A surface of β-strands and loops is a tricky thing to grip. At this site on a bacterial thioesterase, greasy valine, isoleucine and leucine side chains lie among charged arginines, lysines and glutamates. A binder has to cover the former without stranding the latter away from water or an opposite charge.

The target sequence is: MSTAVRPATSEFIAFAQSWRFRLYLLRMLPSAFFAGLRVRAISPTECAVSVPFRWFSQNPFRSIYFACLAMGGELAAGLLAMAHLHRLQPSVSMLVTHCEAEFVKKATDVAVFTCADGDLLRSAIEESVRSGEGCTVPVRSVGRNAAGEIVALFTITWSFRPRQPRAMAPLAEVQS

The starting design, a 64-residue minibinder that meets the target with two helices and a trailing loop, is: DDAEEIRRLRARAVEGDREAARAYVRLGRRVNERDIREALAEKRERRARRGPNADVPDEDEYVG

A model of the two together, with the target as the first chain:
């Protein structure tokens, strides 16, 4: 049970809203940077990411390329996971193991993806630490156009696994 | 009206209004389940209503 947001989670959230996050994307996730993805809101439970309709994000049919939509949908969930993993001890790896998409309407203007499953992600991360085993959780990201209409839905299944304690794994293998 | 509030808050959020962005996410949390259900039902109904004419995809279905 969590009664409060970890300070490290708040630190990551502040970072994700800062100008330094743009630099981080350029260096570490350039596809998201050049596609123009922007974090519009983030809290411990919710995140909103915009995907613009522009030359670099378009498909040949005058709409947003589905891969850019998927990037936005995934990033909205992934940032929530990263916020709860930030400086967590023991460290926990994160991996997308499954992605489902429903494309409802053509996206011809800025699509904004929201994920409200931060508590599910936190709970899965905490369970993986508690049990010492992997834990998976599907979360949903909803994309809407300027008119407020749903254009795409992504279900992203995240797998969290504590890195076996290096003090227990590498030292235990050698010294126990 | 939720639809109009969604449009208004989203527009402000895209322009960088952080409070509007937070309000937009909170509103979505309240309405998404209904709106998703309705959107998927509408998509199914659109496809069903195309009958014999549905063999030619329209642009609204292609998101490639």
């Amino acid at each position: 049970m969590s009664t409060a947001v970890r300070p490290a989670t708040s630190e990551f959230i502040a970072f994700a809203q800062s100008w330094r996050f743009r630099l981080y994307l350029l260096r570490m996730l350039p596809s998201a940077f050049f596609a123009g993805l922007r974090v519009r809101a983030i809290s411990p439970t919710e995140c909103a990411v915009s995907v613009p309709f522009r030359w670099f994000s378009q498909n040949p049919f005058r709409s947003i390329y589905f891969a850019c939509l998927a990037m936005g949908g995934e990033l909205a969930a992934g940032l929530l996971a990263m916020a709860h993993l930030h400086r967590l001890q023991p460290s926990v790896s994160m991996l997308v193991t499954h992605c489902e998409a429903e494309f409802v309407k053509k996206a011809t203007d800025v699509a904004v993806f929201t994920c409200a499953d931060g508590d599910l992600l936190r709970s899965a991360i905490e369970e993986s630490v508690r049990s010492g085993e992997g834990c998976t959780v599907p979360v949903r990201s909803v994309g809407r156009n300027a008119a407020g209409e749903i254009v795409a839905l992504f279900t992203i299944t995240w797998s969290f696994r504590p890195r076996q304690p290096r003090a227990m794994a590498p030292l235990a293998e050698v010294q126990s | 009206d939720d639809a109009e509030e969604i449009r208004r808050l989203r527009a402000r959020a895209v322009e960088g209004d952080r409070e509007a962005a937070r309000a937009y996410v909170r509103l979505g949390r309240r309405v998404n389940e209904r709106d998703i259900r309705e959107a998927l039902a509408e998509k199914r109904e659109r496809r069903a209503r195309r009958g014999p004419n549905a063999d030619v995809p329209d642009e609204d279905e292609y998101v490639g």

None of these binders has been made or tested, so every structure and binding effect is a prediction. Each candidate is built from the baseline, the best design so far, and compared with it. Changes always refer to binder positions.

Does R29Y tend to improve or spoil binding? It is predicted to spoil it badly. Arg29, on the binder's second helix, lies against the target's Glu46 and forms a salt bridge with it. Tyrosine offers a neutral, rigid ring instead, and the candidate has no reliable placement on the target. Losing the charge pair is a plausible cause, though the ring may also fit poorly. Arg29 stays.

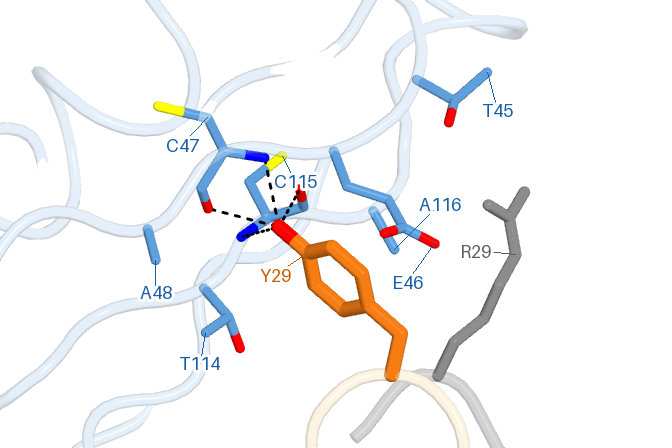
R29Y, with the old side chain in gray, the new one in orange and target residues, including Glu46, Ala48 and Thr114, in blue. Each close-up shows one of several predicted models, with close polar atoms joined by dashes; the text goes by what most predictions agree on, which may be fewer bonds.

Is Y62F tolerated without loss of affinity? Yes, predicted affinity is about the same. Tyr62, in the binder's trailing loop, rests against the target's Phe61, and phenylalanine keeps that contact. The hydroxyl appears dispensable, but with nothing gained, the baseline stands.

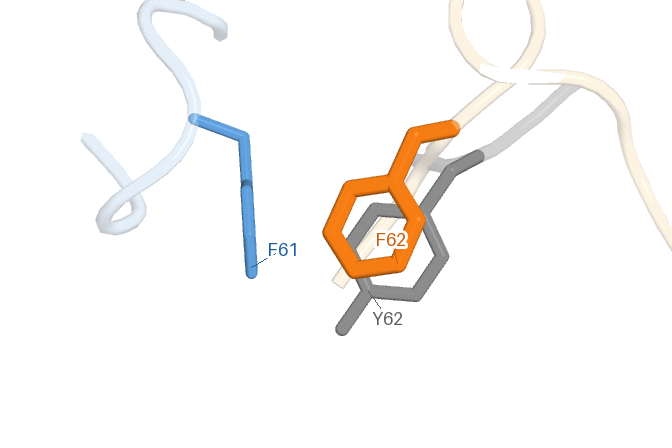
Y62F beside the target's Phe61.

What is the predicted effect of R10E on binding? None. Arg10, on the first helix, hydrogen-bonds to the target backbone at Val110 and Asn145 and leans on Val112, Asn145 and Ala146. Glutamate holds no lasting contact, and the binder's Arg7 and Val14 lose theirs too, while its Glu59 gains a backbone hydrogen bond to the target's Lys106. The contacts do not explain why so much loss costs so little. The change is not kept.

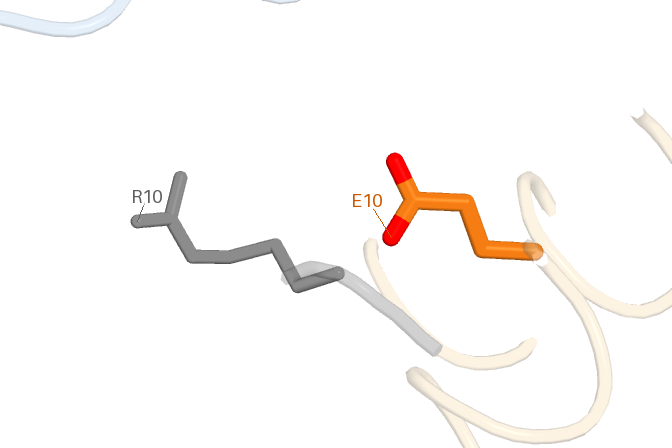
R10E, with the old binder laid onto the new pose and no target residue close enough to draw.

What should we expect R18P, V25A and G64L together to do to binding? Probably weaken it. In the baseline, Arg18 hydrogen-bonds to the backbone of the target's Gln17, Val25 touches the target's Glu46, and Gly64 shares a backbone hydrogen bond with the target's Phe66. The candidate cannot be placed with confidence. Proline restricts the backbone, alanine offers less surface and leucine adds bulk, so any of them could be responsible. All three are dropped.

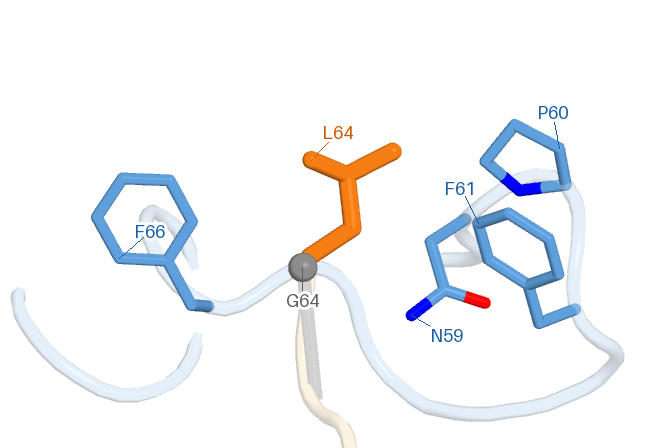
G64L near the target's Asn59, Pro60, Phe61 and Phe66.

Does Y62K help or harm binding? It is predicted to help. The binder's loop gives up its aromatic contact with the target's Phe61, and the new lysine only grazes the target's Ser63 and Lys106. Lysine may suit a position open to water, but such faint contacts do not explain the gain. Y62K enters the baseline.

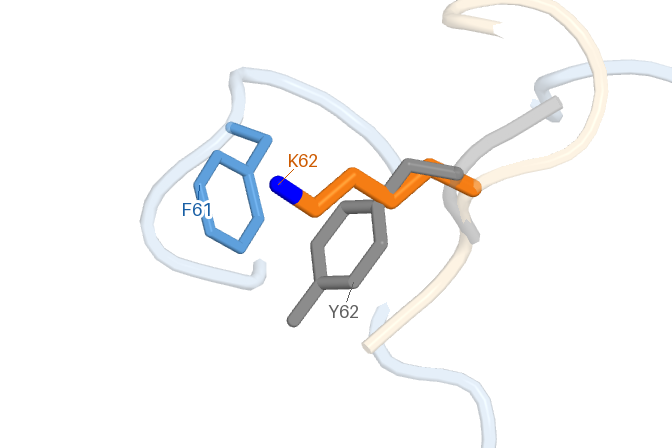
Y62K, shown with the target's Phe61.

Can the binder take A21V without losing affinity? No, predicted affinity falls sharply. Ala21, on the second helix, sits against the target's Arg40 and Ala41, and with valine there the model finds no dependable binding arrangement. Valine is bulkier and less comfortable in a helix, and either property could unsettle this contact. Ala21 stays.

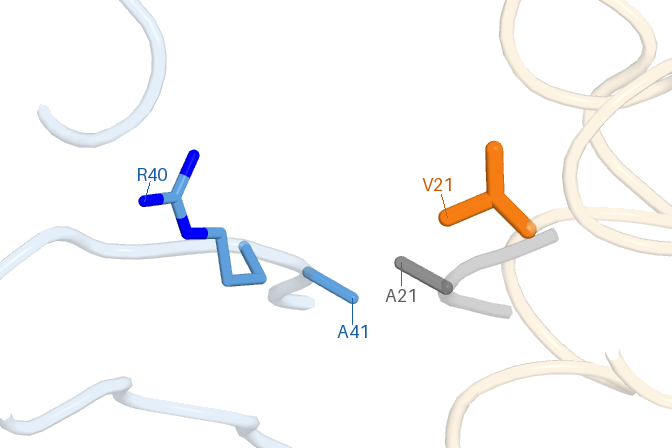
A21V laid onto the earlier design's pose, beside the target's Arg40 and Ala41.

What verdict describes the predicted consequence of D35E for binding? Decline, and a steep one. The binder's Asp35, on the second helix, nestles against the target's Arg144 in a salt bridge. Glutamate keeps the charge and adds just one methylene, yet the candidate no longer docks convincingly. This suggests that the reach of the carboxylate matters, and that charge alone is not enough. Asp35 stays.

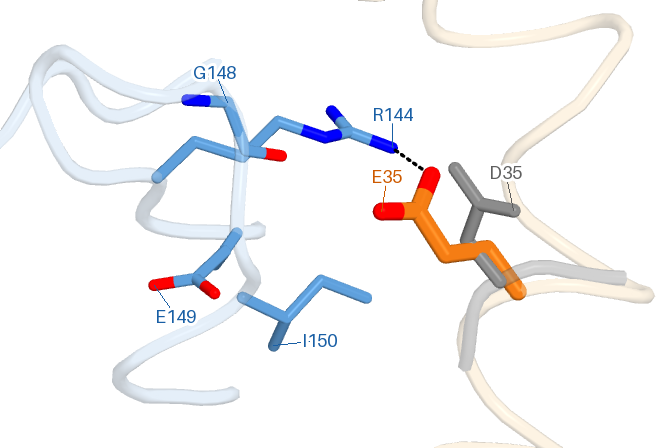
D35E near the target's Arg144, Gly148, Glu149 and Ile150.

What are Y24F, D35F and E59D together likely to do to binding? They are expected to weaken it greatly. The baseline's Tyr24 covers the target's Val112 and Thr114, while its Asp35 and Glu59 pair with the target's Arg144 and Lys106, respectively. No trustworthy complex emerges for the candidate. Given the result for D35E, removing that carboxylate altogether is the natural suspect, but the three changes are not separated here. None is kept.

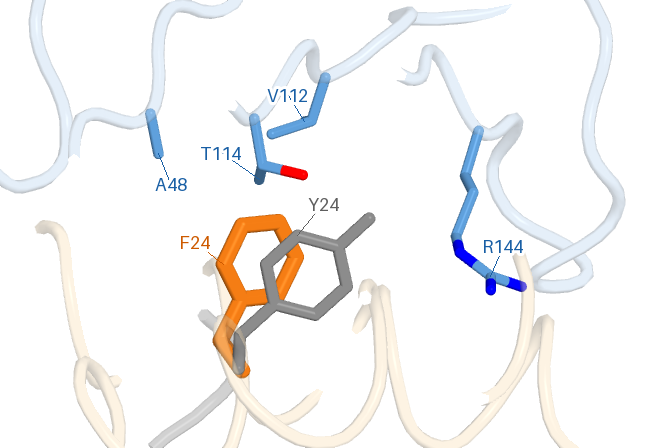
Y24F laid onto the earlier design's pose, with the target's Ala48, Val112, Thr114 and Arg144.

Does G28L tend to improve or spoil binding? The prediction is that it improves it. Gly28, on the second helix, has no consistent contact, whereas leucine reaches the target's Thr114 and Arg144. It probably fills unused space against the nonpolar parts of those side chains, and it also favors a helix more than glycine does. Although the binder's Tyr24 loses touch with the target's Val112, G28L joins Y62K in the baseline.

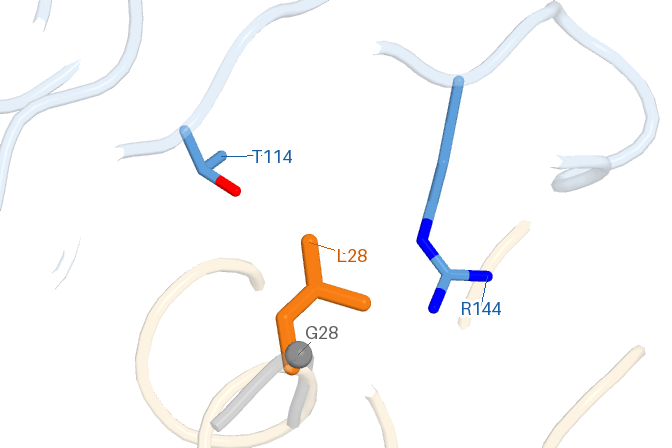
G28L with the target's Thr114 and Arg144.

Is R18K tolerated? Yes, with computed affinity essentially unchanged. Arg18, on the second helix, hydrogen-bonds to the backbone of the target's Gln17, which lysine merely brushes. Elsewhere, the binder's Arg10 gains a salt bridge to the target's Asp109, and the binder's Ala21 slips off the target's Ala41. These shifts may cancel or may simply matter little. The baseline stands.

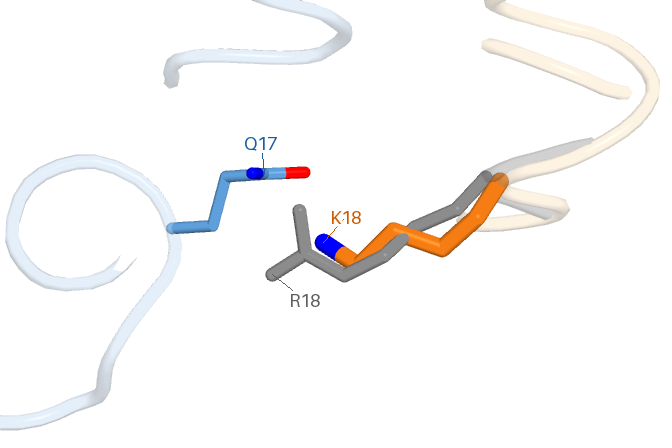
R18K beside the target's Gln17.

What effect is E38R predicted to have on binding? None. Neither glutamate nor arginine at this second-helix position stays in touch with the target, which probably explains why even a charge reversal passes unnoticed. The candidate is set aside.

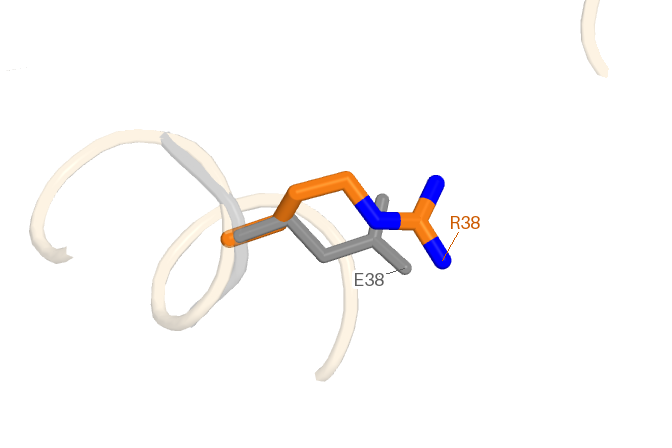
E38R, with no target residue near enough to draw.

What would we expect of binding with R18H, D35I and G64Q? Probably a severe weakening. These changes replace the arginine that bonds to the target's Gln17, the aspartate paired with its Arg144, and a terminal glycine that now only skims the target around Phe61 and Phe66. The candidate's position on the target is uncertain. Blame cannot be assigned to one change, although every candidate so far that replaces the binder's Asp35 fares badly. All three are discarded.

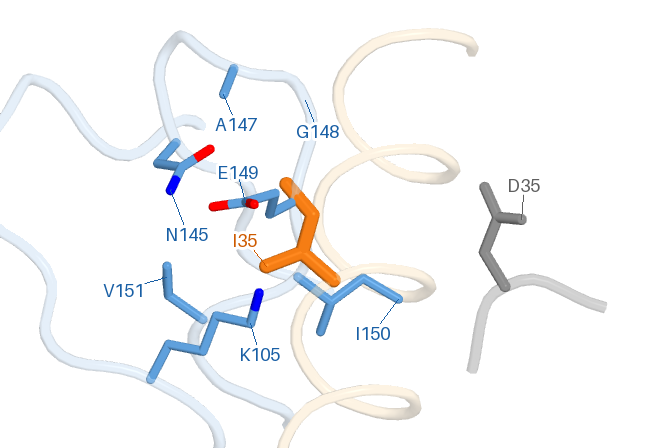
D35I laid onto the earlier design's pose, with target residues including Asn145, Gly148 and Ile150.

Does L40A tend to improve or spoil binding to the target? It is predicted to spoil it drastically. Leu40, on the second helix, presses against the target's Glu102 and Leu153. With alanine, the binder finds no convincing place to sit. A lone methyl group is presumably too short to cover the hydrophobic surface that leucine buries. Leu40 stays.

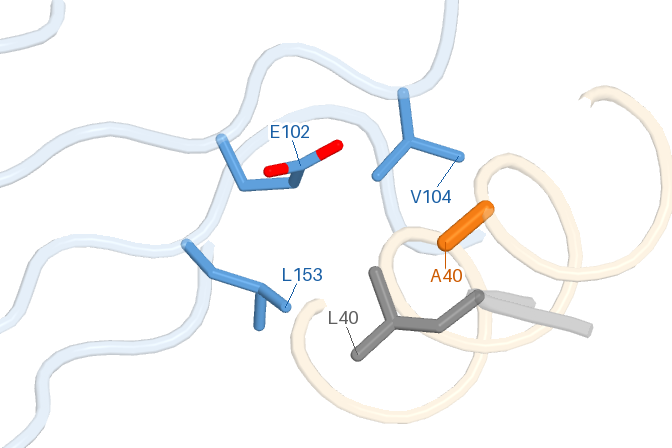
L40A laid onto the earlier design's pose, near the target's Glu102, Val104 and Leu153.

Does affinity survive D60E? Yes, it is modelled as about the same. Asp60, in the binder's loop, shares a backbone-to-backbone hydrogen bond with the target's Lys106. Glutamate preserves this bond, which needs no particular side chain, and adds contact with the target's Lys105 and Lys106 to no evident benefit. The baseline keeps Asp60.

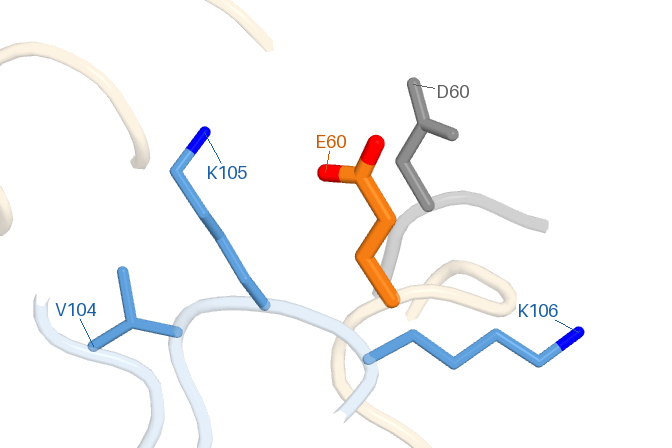
D60E alongside the target's Val104, Lys105 and Lys106.

Which word sums up the predicted binding effect of R10Q, R18K and E38R together? Improvement. Like the arginine it replaces, Gln10 touches the target's Val112 and bonds to the backbone of its Asn145, but it trades the bond to the target's Val110 backbone for one at Arg144. The binder's Lys18 only brushes the target's Gln17, where arginine makes a hydrogen bond, and position 38 remains out of contact. R18K and E38R are each neutral on this same baseline, which points toward R10Q, though a combined effect remains possible. All three are carried forward.

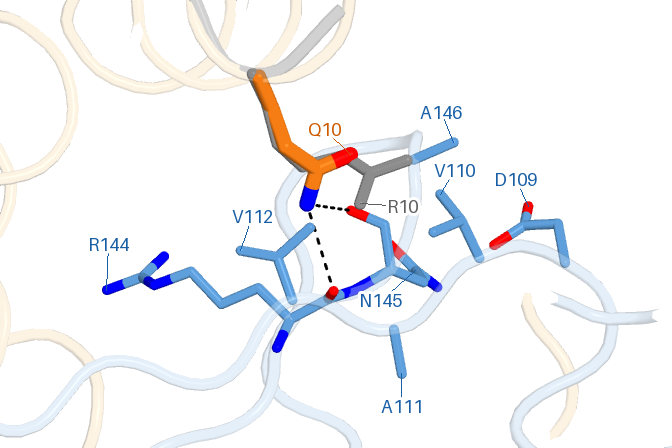
R10Q among target residues including Val110, Val112, Arg144 and Asn145.

What, if anything, is E59D expected to do to binding strength? Probably nothing. Glu59, in the binder's loop, forms a salt bridge with the target's Lys106, while the shorter aspartate holds no persistent contact. That bridge apparently contributes little, perhaps because water competes well for charges on loops. Glu59 stays.

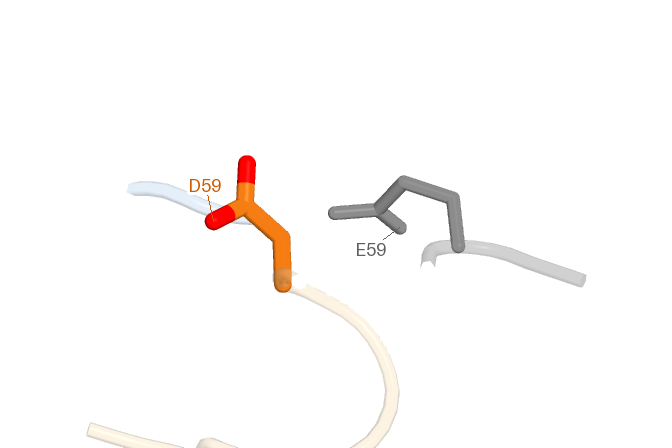
E59D, with the old binder laid onto the new pose and no target residue within drawing range.

Do A21V, L40G and K62I together improve or spoil binding? They are predicted to spoil it severely. The binder's Val21 touches the target's Ala41 as well as Arg40, so valine can be accommodated in this setting. Gly40 loses leucine's contacts with the target's Glu102 and Leu153, and Ile62, like lysine, makes only glancing contact. Elsewhere, the binder's Gln10, Val14 and Tyr24 lose links to the target's Arg144, Val110 and Thr114, respectively. Earlier results make positions 21 and 40 the likely culprits, though neither is isolated here. The baseline stands.

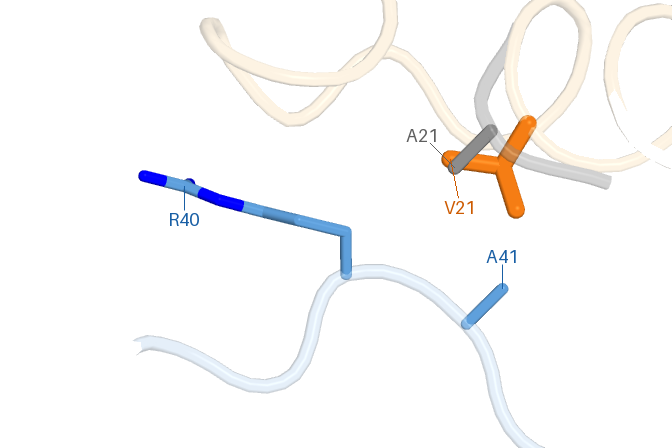
A21V with the target's Arg40 and Ala41.

The best design overall carries R10Q, R18K, G28L, E38R and Y62K. It is predicted to bind far better than the starting design, and its interface is modelled with confidence.

Its sequence is: DDAEEIRRLQARAVEGDKEAARAYVRLLRRVNERDIRRALAEKRERRARRGPNADVPDEDEKVG

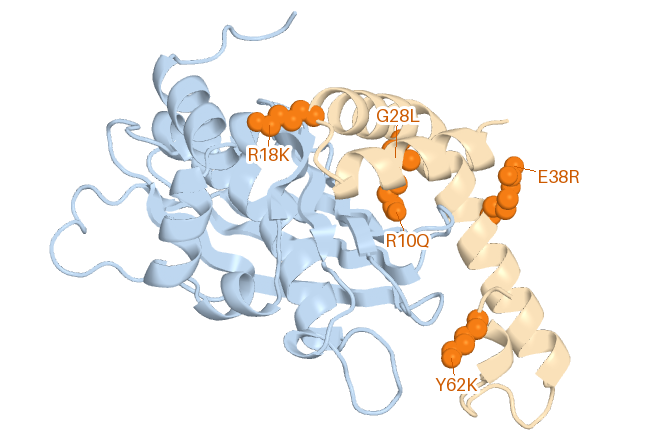
The final complex, with the target in pale blue, the binder in pale orange and the side chains that differ from the start as orange spheres.

The predictions favor a helix laid across this target's strands, combining nonpolar coverage with well-placed charges. On that helix, they prefer a small alanine at 21, leucine at 28 against the target's Thr114 and Arg144, and leucine at 40 against its Glu102 and Leu153. They also prefer arginine at 29 to meet the target's Glu46, and specifically aspartate at 35 to meet its Arg144. The binder's Asn32, Glu33, Ile36 and Lys43 extend this face, but no candidate probes them.

Away from that core, glutamine appears to suit binder position 10, where it bonds to the target backbone, and lysine is favored over tyrosine at 62. Positions 18, 38, 59 and 60 tolerate the single changes tried. What the predictions advise against is disturbing the second helix's contact face: putting valine at 21, swapping the charge at 29 for a ring, lengthening or removing the acid at 35, or shrinking the leucine at 40.